User: What is the target, and where does the binder sit?

Advisor: It is a bacterial protein with a type IV Mrr restriction endonuclease domain. The binder, a nanobody, sits where helix and strand meet, on a surface mixing hydrophobic and positively charged side chains.

User: Here is the target: MIPPFEFENWAVIALGGVPNTVQVGDMGIDGRIFPVGTRPQDQHSMFAGDWFPVQVKQQDRVGRPDIDSFEVVMEREDRPRGFFVAFSFTSDAVSECAAFHRRTNRLIKLITVQEILDEQHVQKM

And the starting nanobody, numbered sequentially: QVQLQESGGGLVQAGGSLRLSCAASGSIAGIDAVTWYRQAPGKQREWVATMFSDIPDDYASSVEGRFTLSRDNAKNTVYLQMNSLKPEDTAVYYCNLFDEVDQYWGQGTQVTVSS

Backbone model:
């Protein structure tokens, strides 16, 4: 089993994001994805531009409570989309993401570790 | 930079059918979600249905069983097939698309269902 912090950083980097350098005072965000052409030009405004939170759990069957917690993060940061990485998700987690989008127009993309590995294999070709 | 163009609206009698199209200016193979909203005069915008890339499509209870989402990747178009139309379905219908980077809105297409 990989230590959680190393696993989180691997997953964030594999998605093309930037892992947290310090895990203090920013609970629920393990990293950030910056869309192409929107990267910050100033360290004081690193998080002022367009970016998407990433949360990672080294778990199977991530459920609705974990999604609910991530929803709070997305609303707190006023982000239109976020990414949640785990080994697998329950049907309740999937249903909650649909409900969240329905009521807020915010999109949580659920990504499995296997999907990350499959994408890396294709890119090596 | 993706542009969306809705079409397929019009006047139809109750019980009839229409197919709305949301055509994108670029590939839709990599999109994360396409959502239809509708807005009747004097009412708030109402969610209708969402096509997700990686989870089952979702429908408002008022349209479930009557409306169906589909897509044609070769034409970069998402469709909303509307059957058994009712006067309360009368509205301007808008599509919203989430790609990998951003979201985009169309300008809307009018659907009018006469009783």
């Amino acid at each position: 089993m990989i230590p959680p912090f190393e696993f989180e950083n691997w997953a964030v980097i594999a998605l093309g994001g930037v892992p947290n350098t310090v895990q203090v005072g920013d609970m629920g965000i393990d990293g950030r994805i910056f869309p192409v052409g929107t990267r910050p030009q100033d360290q004081h405004s690193m998080f002022a531009g367009d970016w998407f939170p990433v949360q990672v759990k080294q778990q199977d069957r991530v459920g609705r409570p974990d999604i609910d917690s991530f929803e709070v993060v997305m609303e707190r940061e006023d982000r239109p989309r976020g990414f949640f990485v785990a080994f697998s998700f329950t049907s309740d987690a999937v249903s909650e993401c649909a409900a969240f989008h329905r009521r807020t127009n915010r999109l949580i993309k659920l990504i499995t570790v296997q999907e990350i590995l499959d994408e890396q294999h294709v890119q090596k070709m | 930079q993706v542009q969306l163009q809705e079409s397929g609206g019009g006047l139809v009698q109750a019980g009839g059918s229409l197919r709305l199209s949301c055509a994108a200016s670029g590939s839709i193979a990599g999109i994360d979600a396409v959502t239809w909203y509708r807005q009747a005069p004097g009412k708030q915008r109402e969610w209708v249905a969402t096509m997700f890339s990686d989870i089952p499509d979702d429908y408002a209870s008022s349209v479930e069983g009557r409306f169906t989402l589909s897509r044609d990747n070769a034409k970069n178009t998402v469709y909303l097939q509307m059957n058994s139309l009712k006067p309360e379905d009368t509205a301007v219908y808008y599509c919203n698309l989430f790609d990998e980077v951003d979201q985009y809105w169309g300008q809307g297409t009018q659907v009018t269902v006469s009783s």

How should I read your answers?

Advisor: Structures and binding effects are computed estimates, with no experimental test behind them. Each design is compared with the incumbent, the best so far. Swapped residues belong to the binder, and the partners they touch belong to the target.

User: D32 forms salt bridges with R81 and K109, and I55 rests against V94. Say we engineer D32N/I55V. Predicted gain, loss, or no real change?

Advisor: A large loss, with no reliable binding pose. Removing the charge that pairs with two basic residues is a plausible cause, though valine also shortens the reach toward V94.

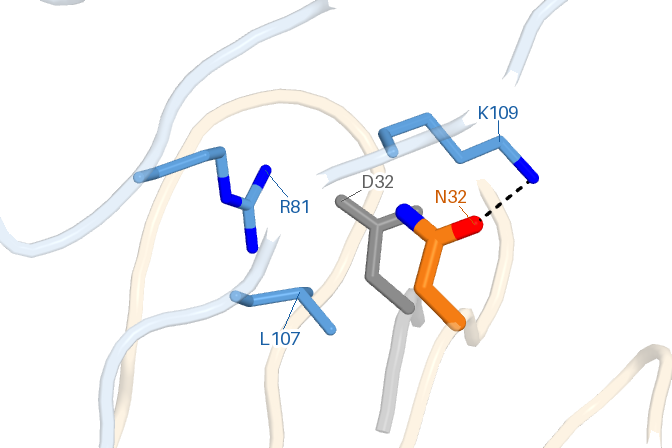
D32N beside target R81, L107 and K109, with the old side chain gray, the new one orange and target residues blue. Throughout, dashed lines are the polar contacts of just the one model drawn; only those that persist from model to model count as bonds in the text.

User: A29 has no steady partner, I55 touches V94, and E100 hydrogen-bonds to R81 through its backbone. Is predicted binding worse or better with A29R/I55F/E100W?

Advisor: Better, so this becomes the incumbent. F55 reaches C97 as well as V94, W100 keeps the backbone bond and lies against M125, and R29 only grazes V36. Added hydrophobic contact probably helps, but the swaps' contributions can't be separated.

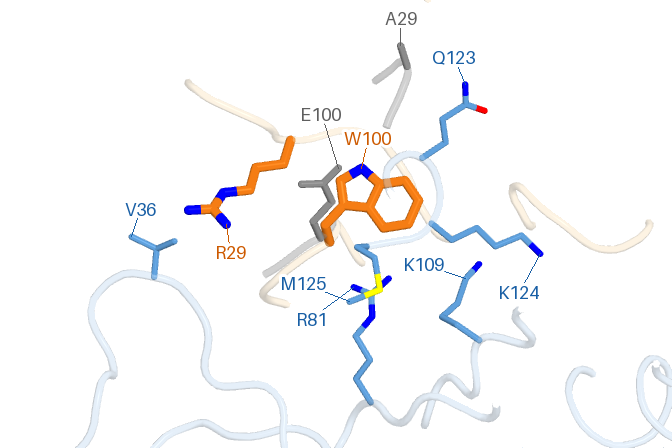
E100W and A29R, with target V36, R81, K109 and M125.

User: In CDR3, F98 now leans on L107. Relative to the incumbent, would F98W be expected to raise or lower binding?

Advisor: Raise it, most likely by a lot, and the swap is kept. W98 touches target F52, P80 and R81 along with L107. The larger ring seems to fill space phenylalanine leaves open, outweighing a lost hydrogen bond from binder S53 to K109.

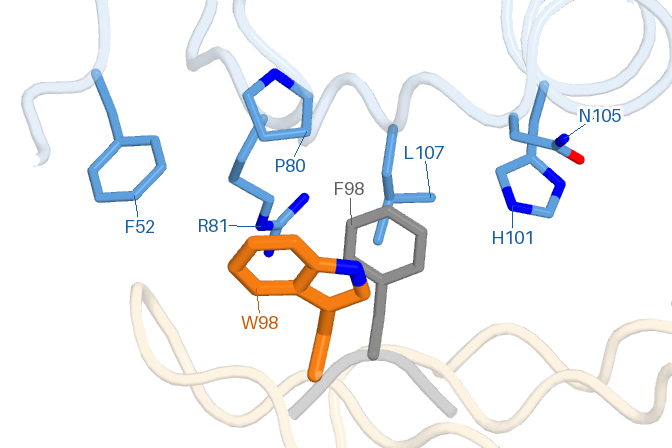
F98W among target F52, P80, R81 and L107.

User: In CDR2, D54 brushes K109 and L110, P56 brushes V94, and D58 forms a salt bridge with R102. Does D54E/P56R/D58W reduce predicted affinity?

Advisor: Yes, it seems to drop sharply, and no convincing pose emerges. Tryptophan cannot keep the salt bridge, and replacing proline may loosen the loop.

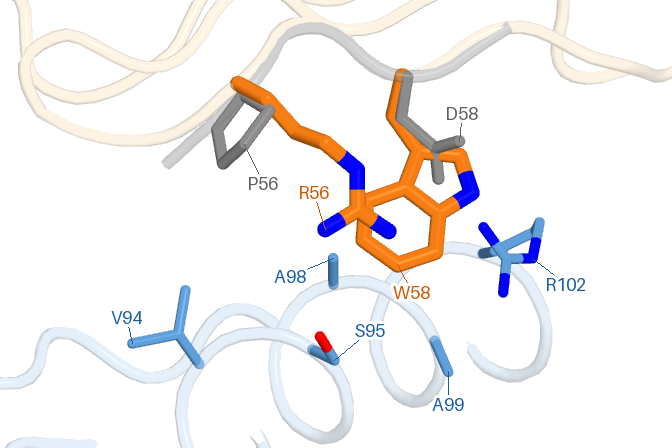
D58W and P56R laid onto the earlier pose, near target V94, A98 and R102.

User: D58 pairs with R102, while W100 now nestles among L15, I33, F83, K109 and I111. If we make D58Y/W100I, do we lose predicted affinity?

Advisor: Yes, it falls steeply, and the binder's placement becomes uncertain. The design gives up both a charge pair and a broad ring in a mostly hydrophobic pocket, and either could be responsible.

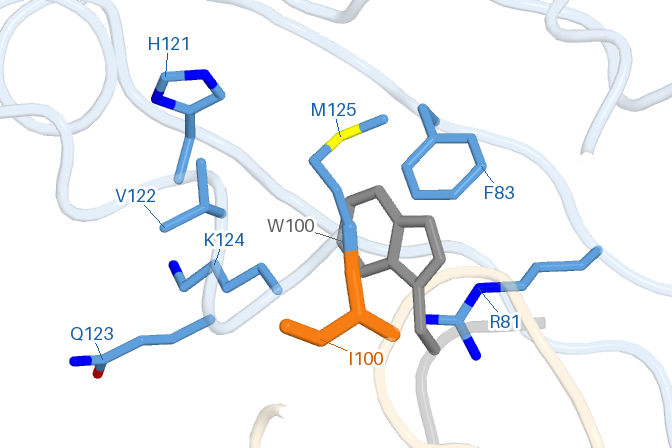
W100I, with target R81, F83, V122 and M125.

User: D32 bridges R81 and K109, A33 touches L107, and binder F52 contacts A98, H101 and L107. Label D32H/A33I/F52L as a predicted gain, loss, or neutral.

Advisor: Loss, a large one, without a dependable pose. Histidine lacks aspartate's negative charge, and the other swaps may upset the fit around L107.

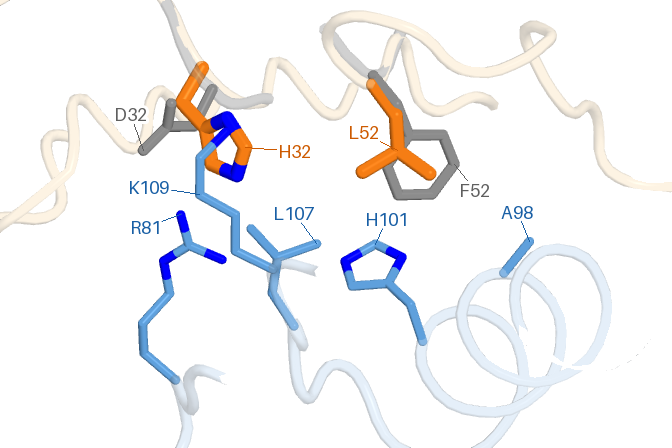
F52L and D32H laid onto the earlier pose, with target R81, H101, L107 and K109.

User: T35 lies against H101, D54 skims K109 and L110, and W100 fills its pocket. Say we introduce T35K/D54E/W100Y. What is the predicted change?

Advisor: A loss, and the pose shifts. K35 hydrogen-bonds to N105 and E54 pairs with K124, but Y100 no longer packs against L15, I33 or I111. Binder F55 and W98 also lose contact with L110 and P80, respectively. The new polar bonds apparently don't repay the lost packing.

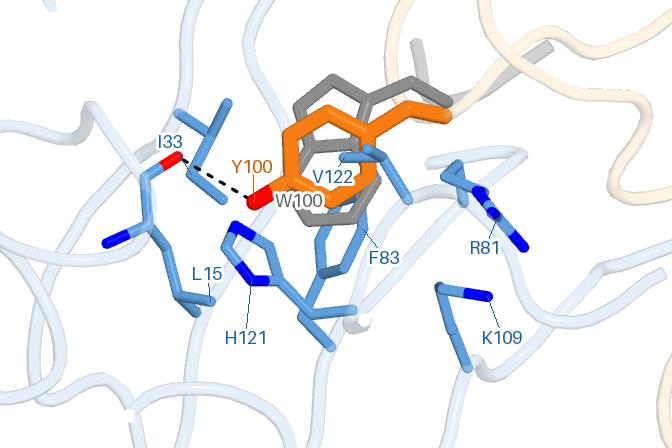
W100Y, with target L15, I33, F83, K109 and H121.

User: Starting again from W100 in that pocket, is modeled binding worse or better with W100Y alone?

Advisor: Worse. Tyrosine keeps the backbone bond to R81, hydrogen-bonds to the L15 backbone, and touches F83 and V122. It misses I33 and I111, suggesting that tryptophan's broad nonpolar surface is worth more here than a hydroxyl.

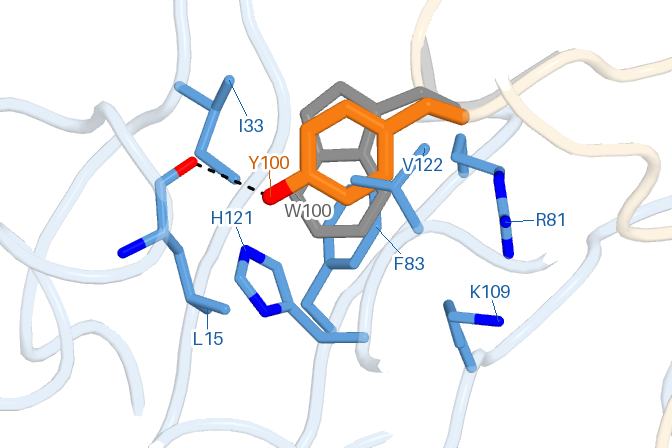
W100Y among target L15, I33, R81, F83 and V122.

User: D54 sits lightly by K109 and L110, D58 pairs with R102, and W98 contacts target F52, P80, R81 and L107. Would D54F/D58R/W98D be expected to raise or lower binding?

Advisor: Lower it greatly, most likely, with no settled pose. Arginine would face the like-charged R102, and aspartate replaces a well-packed ring with a small charged group. This says little about F54 itself.

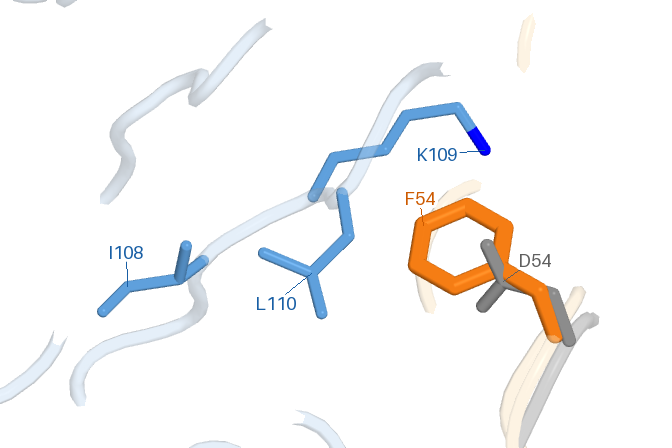
D54F laid onto the earlier pose, beside target I108, K109 and L110.

User: Binder F52 meets A98, H101 and L107, and F55 meets V94, C97 and L110. Does F52I/F55Y reduce predicted affinity?

Advisor: Yes, it seems to decrease substantially. I52 retains only L107, Y55 retains only V94, and binder A33 loses L107. Isoleucine covers less surface, and a hydroxyl may suit the nonpolar patch poorly.

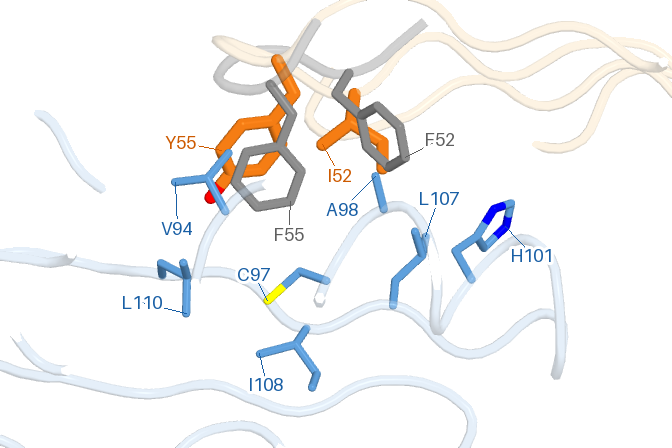
F55Y and F52I, with target V94, C97, A98, L107 and L110.

User: A33 touches L107, P56 grazes V94, and D58 pairs with R102. If we make A33L/P56Y/D58V, do we lose affinity in the model?

Advisor: Yes, a great deal, and no trustworthy pose remains. Valine cannot form the salt bridge, though crowding by the two larger residues could also contribute.

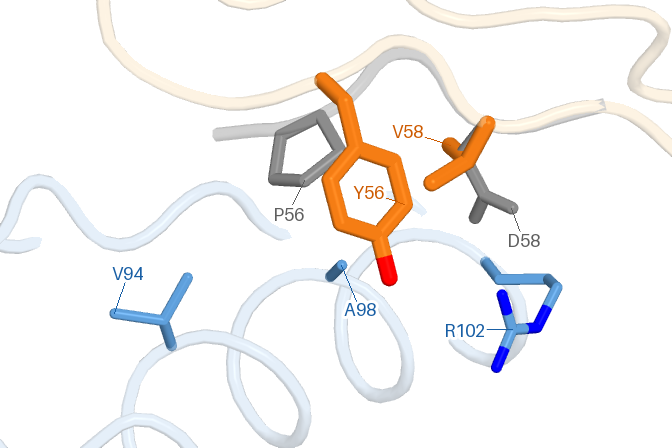
P56Y and D58V laid onto the earlier pose, near target V94, A98 and R102.

User: V101 in CDR3 tucks against target I33, P35, F52 and F83. Label V101F as a predicted gain, loss, or neutral.

Advisor: A large loss. Phenylalanine keeps only I33 and F83, and neighboring binder W100 loses I33. The ring is probably too bulky for a space that valine already fits.

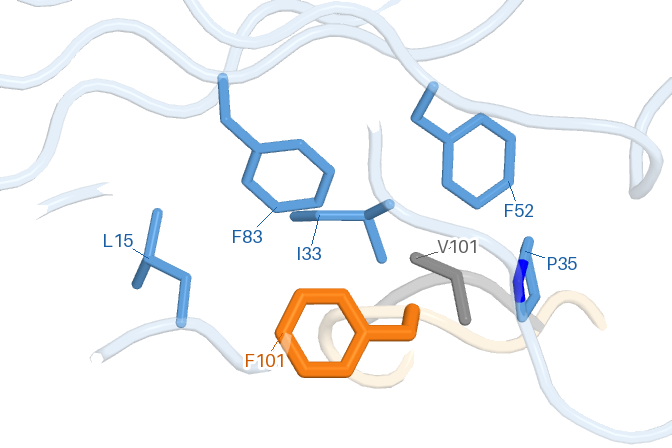
V101F among target I33, P35, F52 and F83.

User: F55 covers V94, C97 and L110, D58 pairs with R102, and D102 has no steady partner. Say we engineer F55W/D58N/D102S. Predicted gain, loss, or no real change?

Advisor: A large loss. W55 adds A98 to its contacts and S102 stays unengaged, while binder A33 loses L107. N58 still touches R102 but forms no salt bridge, which makes the missing charge a leading suspect.

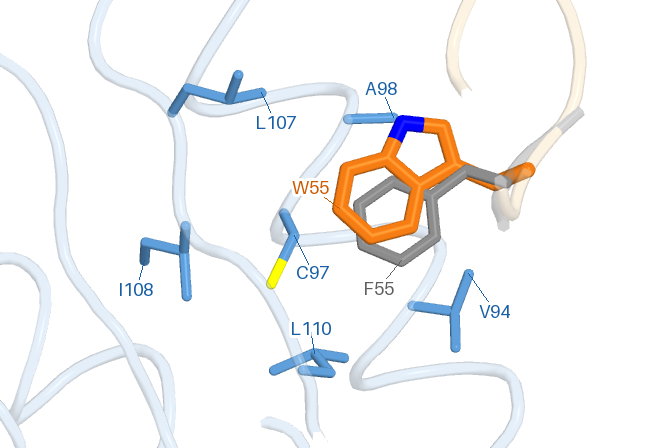
F55W, with target V94, C97, A98 and L110.

User: A33 rests on L107, and D54 makes only glancing contact with K109 and L110. Is predicted binding worse or better with A33V/D54Y?

Advisor: Better, and both swaps join the incumbent. V33 stays on L107, while Y54 hydrogen-bonds to R81 and lies along K109. Tyrosine can cover a lysine's hydrocarbon stem while offering a polar tip. That may offset binder F52 easing away from A98, H101 and L107, although neither swap is isolated.

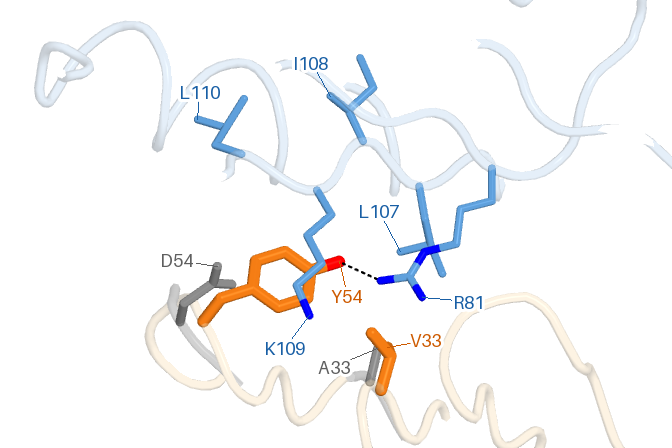
D54Y and A33V, with target R81, L107 and K109.

User: D32 bridges R81 and K109, and W100 contacts L15, I33, F83 and I111. Relative to the incumbent, would D32E/W100Y be expected to raise or lower binding?

Advisor: Lower it, most likely. E32 preserves both salt bridges. Y100 bonds to the L15 backbone again but packs only against F83. Since W100Y alone also lowers predicted binding, it is the likelier cause.

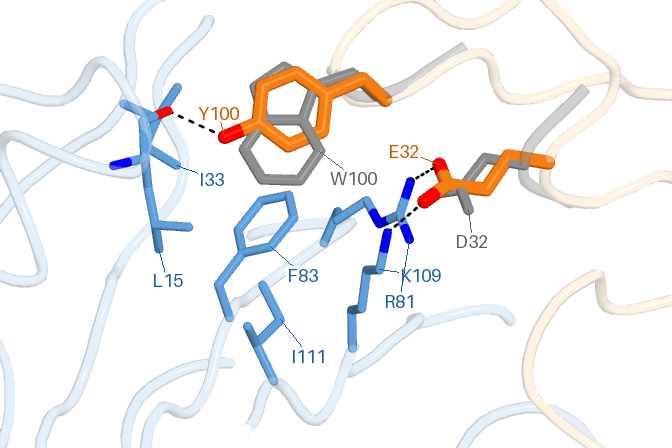
W100Y and D32E, with target L15, R81, F83 and K109.

User: Y54 engages R81 and K109, F55 covers the V94 patch, and W98 sits between target F52 and L107. Does Y54F/F55V/W98L reduce predicted affinity?

Advisor: Yes, it seems to plunge, with no credible pose. A hydrogen-bonding hydroxyl and two aromatic rings vanish together, so the blame can't be divided.

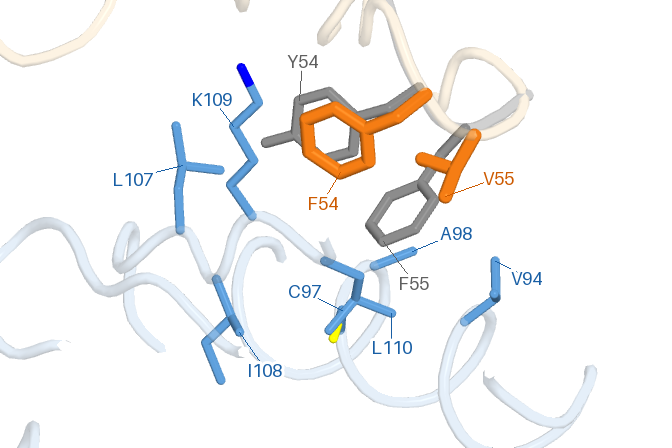
Y54F and F55V, with target V94, C97, K109 and L110.

User: D32 and Y54 both engage R81 and K109, and F55 touches V94, C97 and L110. If we make D32N/Y54P/F55Y, do we lose predicted affinity?

Advisor: Yes, it falls heavily, and the pose is unresolved. The binder likely loses much of its hold on the basic pair, and proline may distort CDR2.

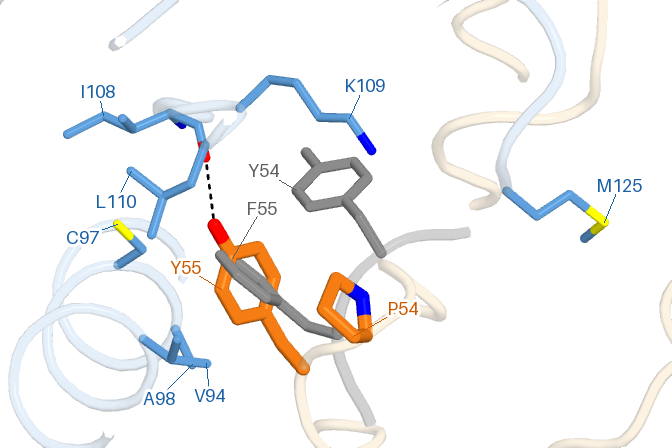
F55Y and Y54P, with target V94, C97, K109 and L110.

User: D32 pairs with R81 and K109, and W100 occupies the F83 pocket. Label D32K/W100I as a predicted gain, loss, or neutral.

Advisor: A large loss, with no clear placement on the target. Lysine would put positive charge beside two positive residues, and isoleucine probably underfills the pocket.

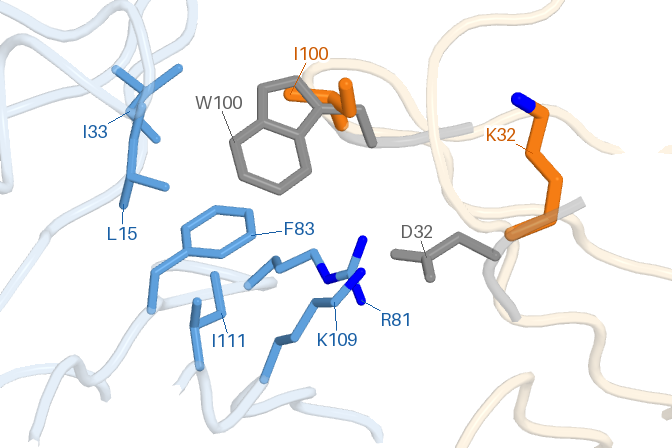
W100I and D32K laid onto the earlier pose, with target I33, R81, F83 and K109.

User: Binder F52 now only skims H101 and L107. Say we engineer F52R. Predicted gain, loss, or no real change?

Advisor: A large loss. R52 touches A98, but binder Y54 loses R81 and K109, and binder F55 loses C97. The phenylalanine may support its CDR2 neighbors, and added positive charge may also be unwelcome on this basic surface.

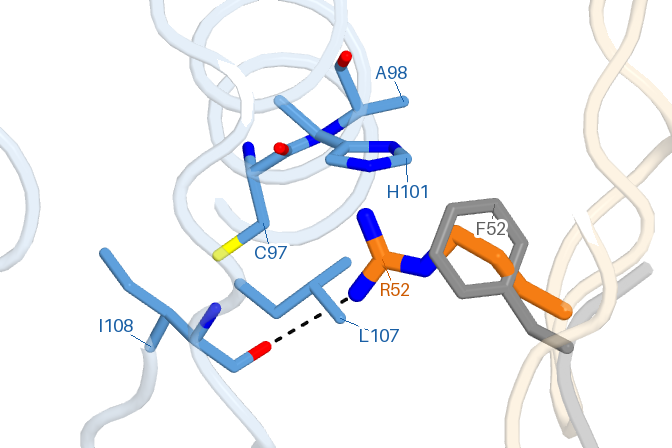
F52R, with target C97, A98, H101 and L107.

User: Which design comes out best overall?

Advisor: The one carrying A29R/A33V/D54Y/I55F/F98W/E100W, with a confidently modeled interface and far better predicted binding than the start.

Its sequence is: QVQLQESGGGLVQAGGSLRLSCAASGSIRGIDVVTWYRQAPGKQREWVATMFSYFPDDYASSVEGRFTLSRDNAKNTVYLQMNSLKPEDTAVYYCNLWDWVDQYWGQGTQVTVSS

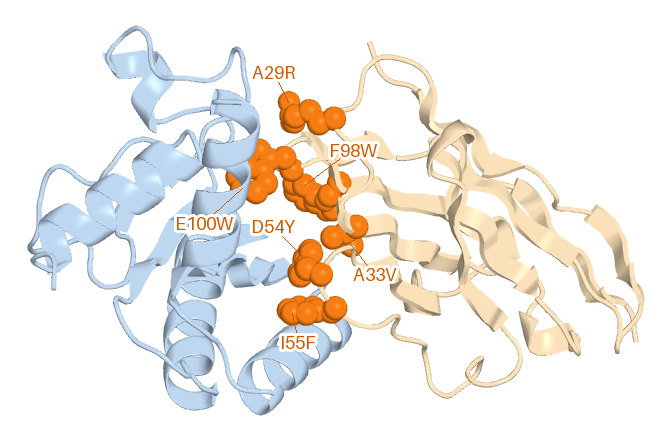
The final complex, target pale blue and binder pale orange, with side chains that differ from the start as orange spheres.

User: So what does this target want from a binder?

Advisor: The predictions favor close hydrophobic packing flanked by acidic residues. In CDR3, single swaps support tryptophan at 98, against target F52, P80, R81 and L107, tryptophan at 100, in the pocket of target L15, I33, F83 and I111, and compact valine at 101. In CDR2, binder F52 is preferred to arginine despite its light contact.

Evidence from combined swaps favors phenylalanine at 55 on target V94, C97 and L110, tyrosine at 54 by target R81 and K109, and a small nonpolar residue at 33 on target L107. It also favors negative charge at 32, facing target R81 and K109, and at 58, facing target R102. The predictions argue against neutralizing or reversing those charges, shrinking either CDR3 tryptophan, or putting a bulky ring at 101.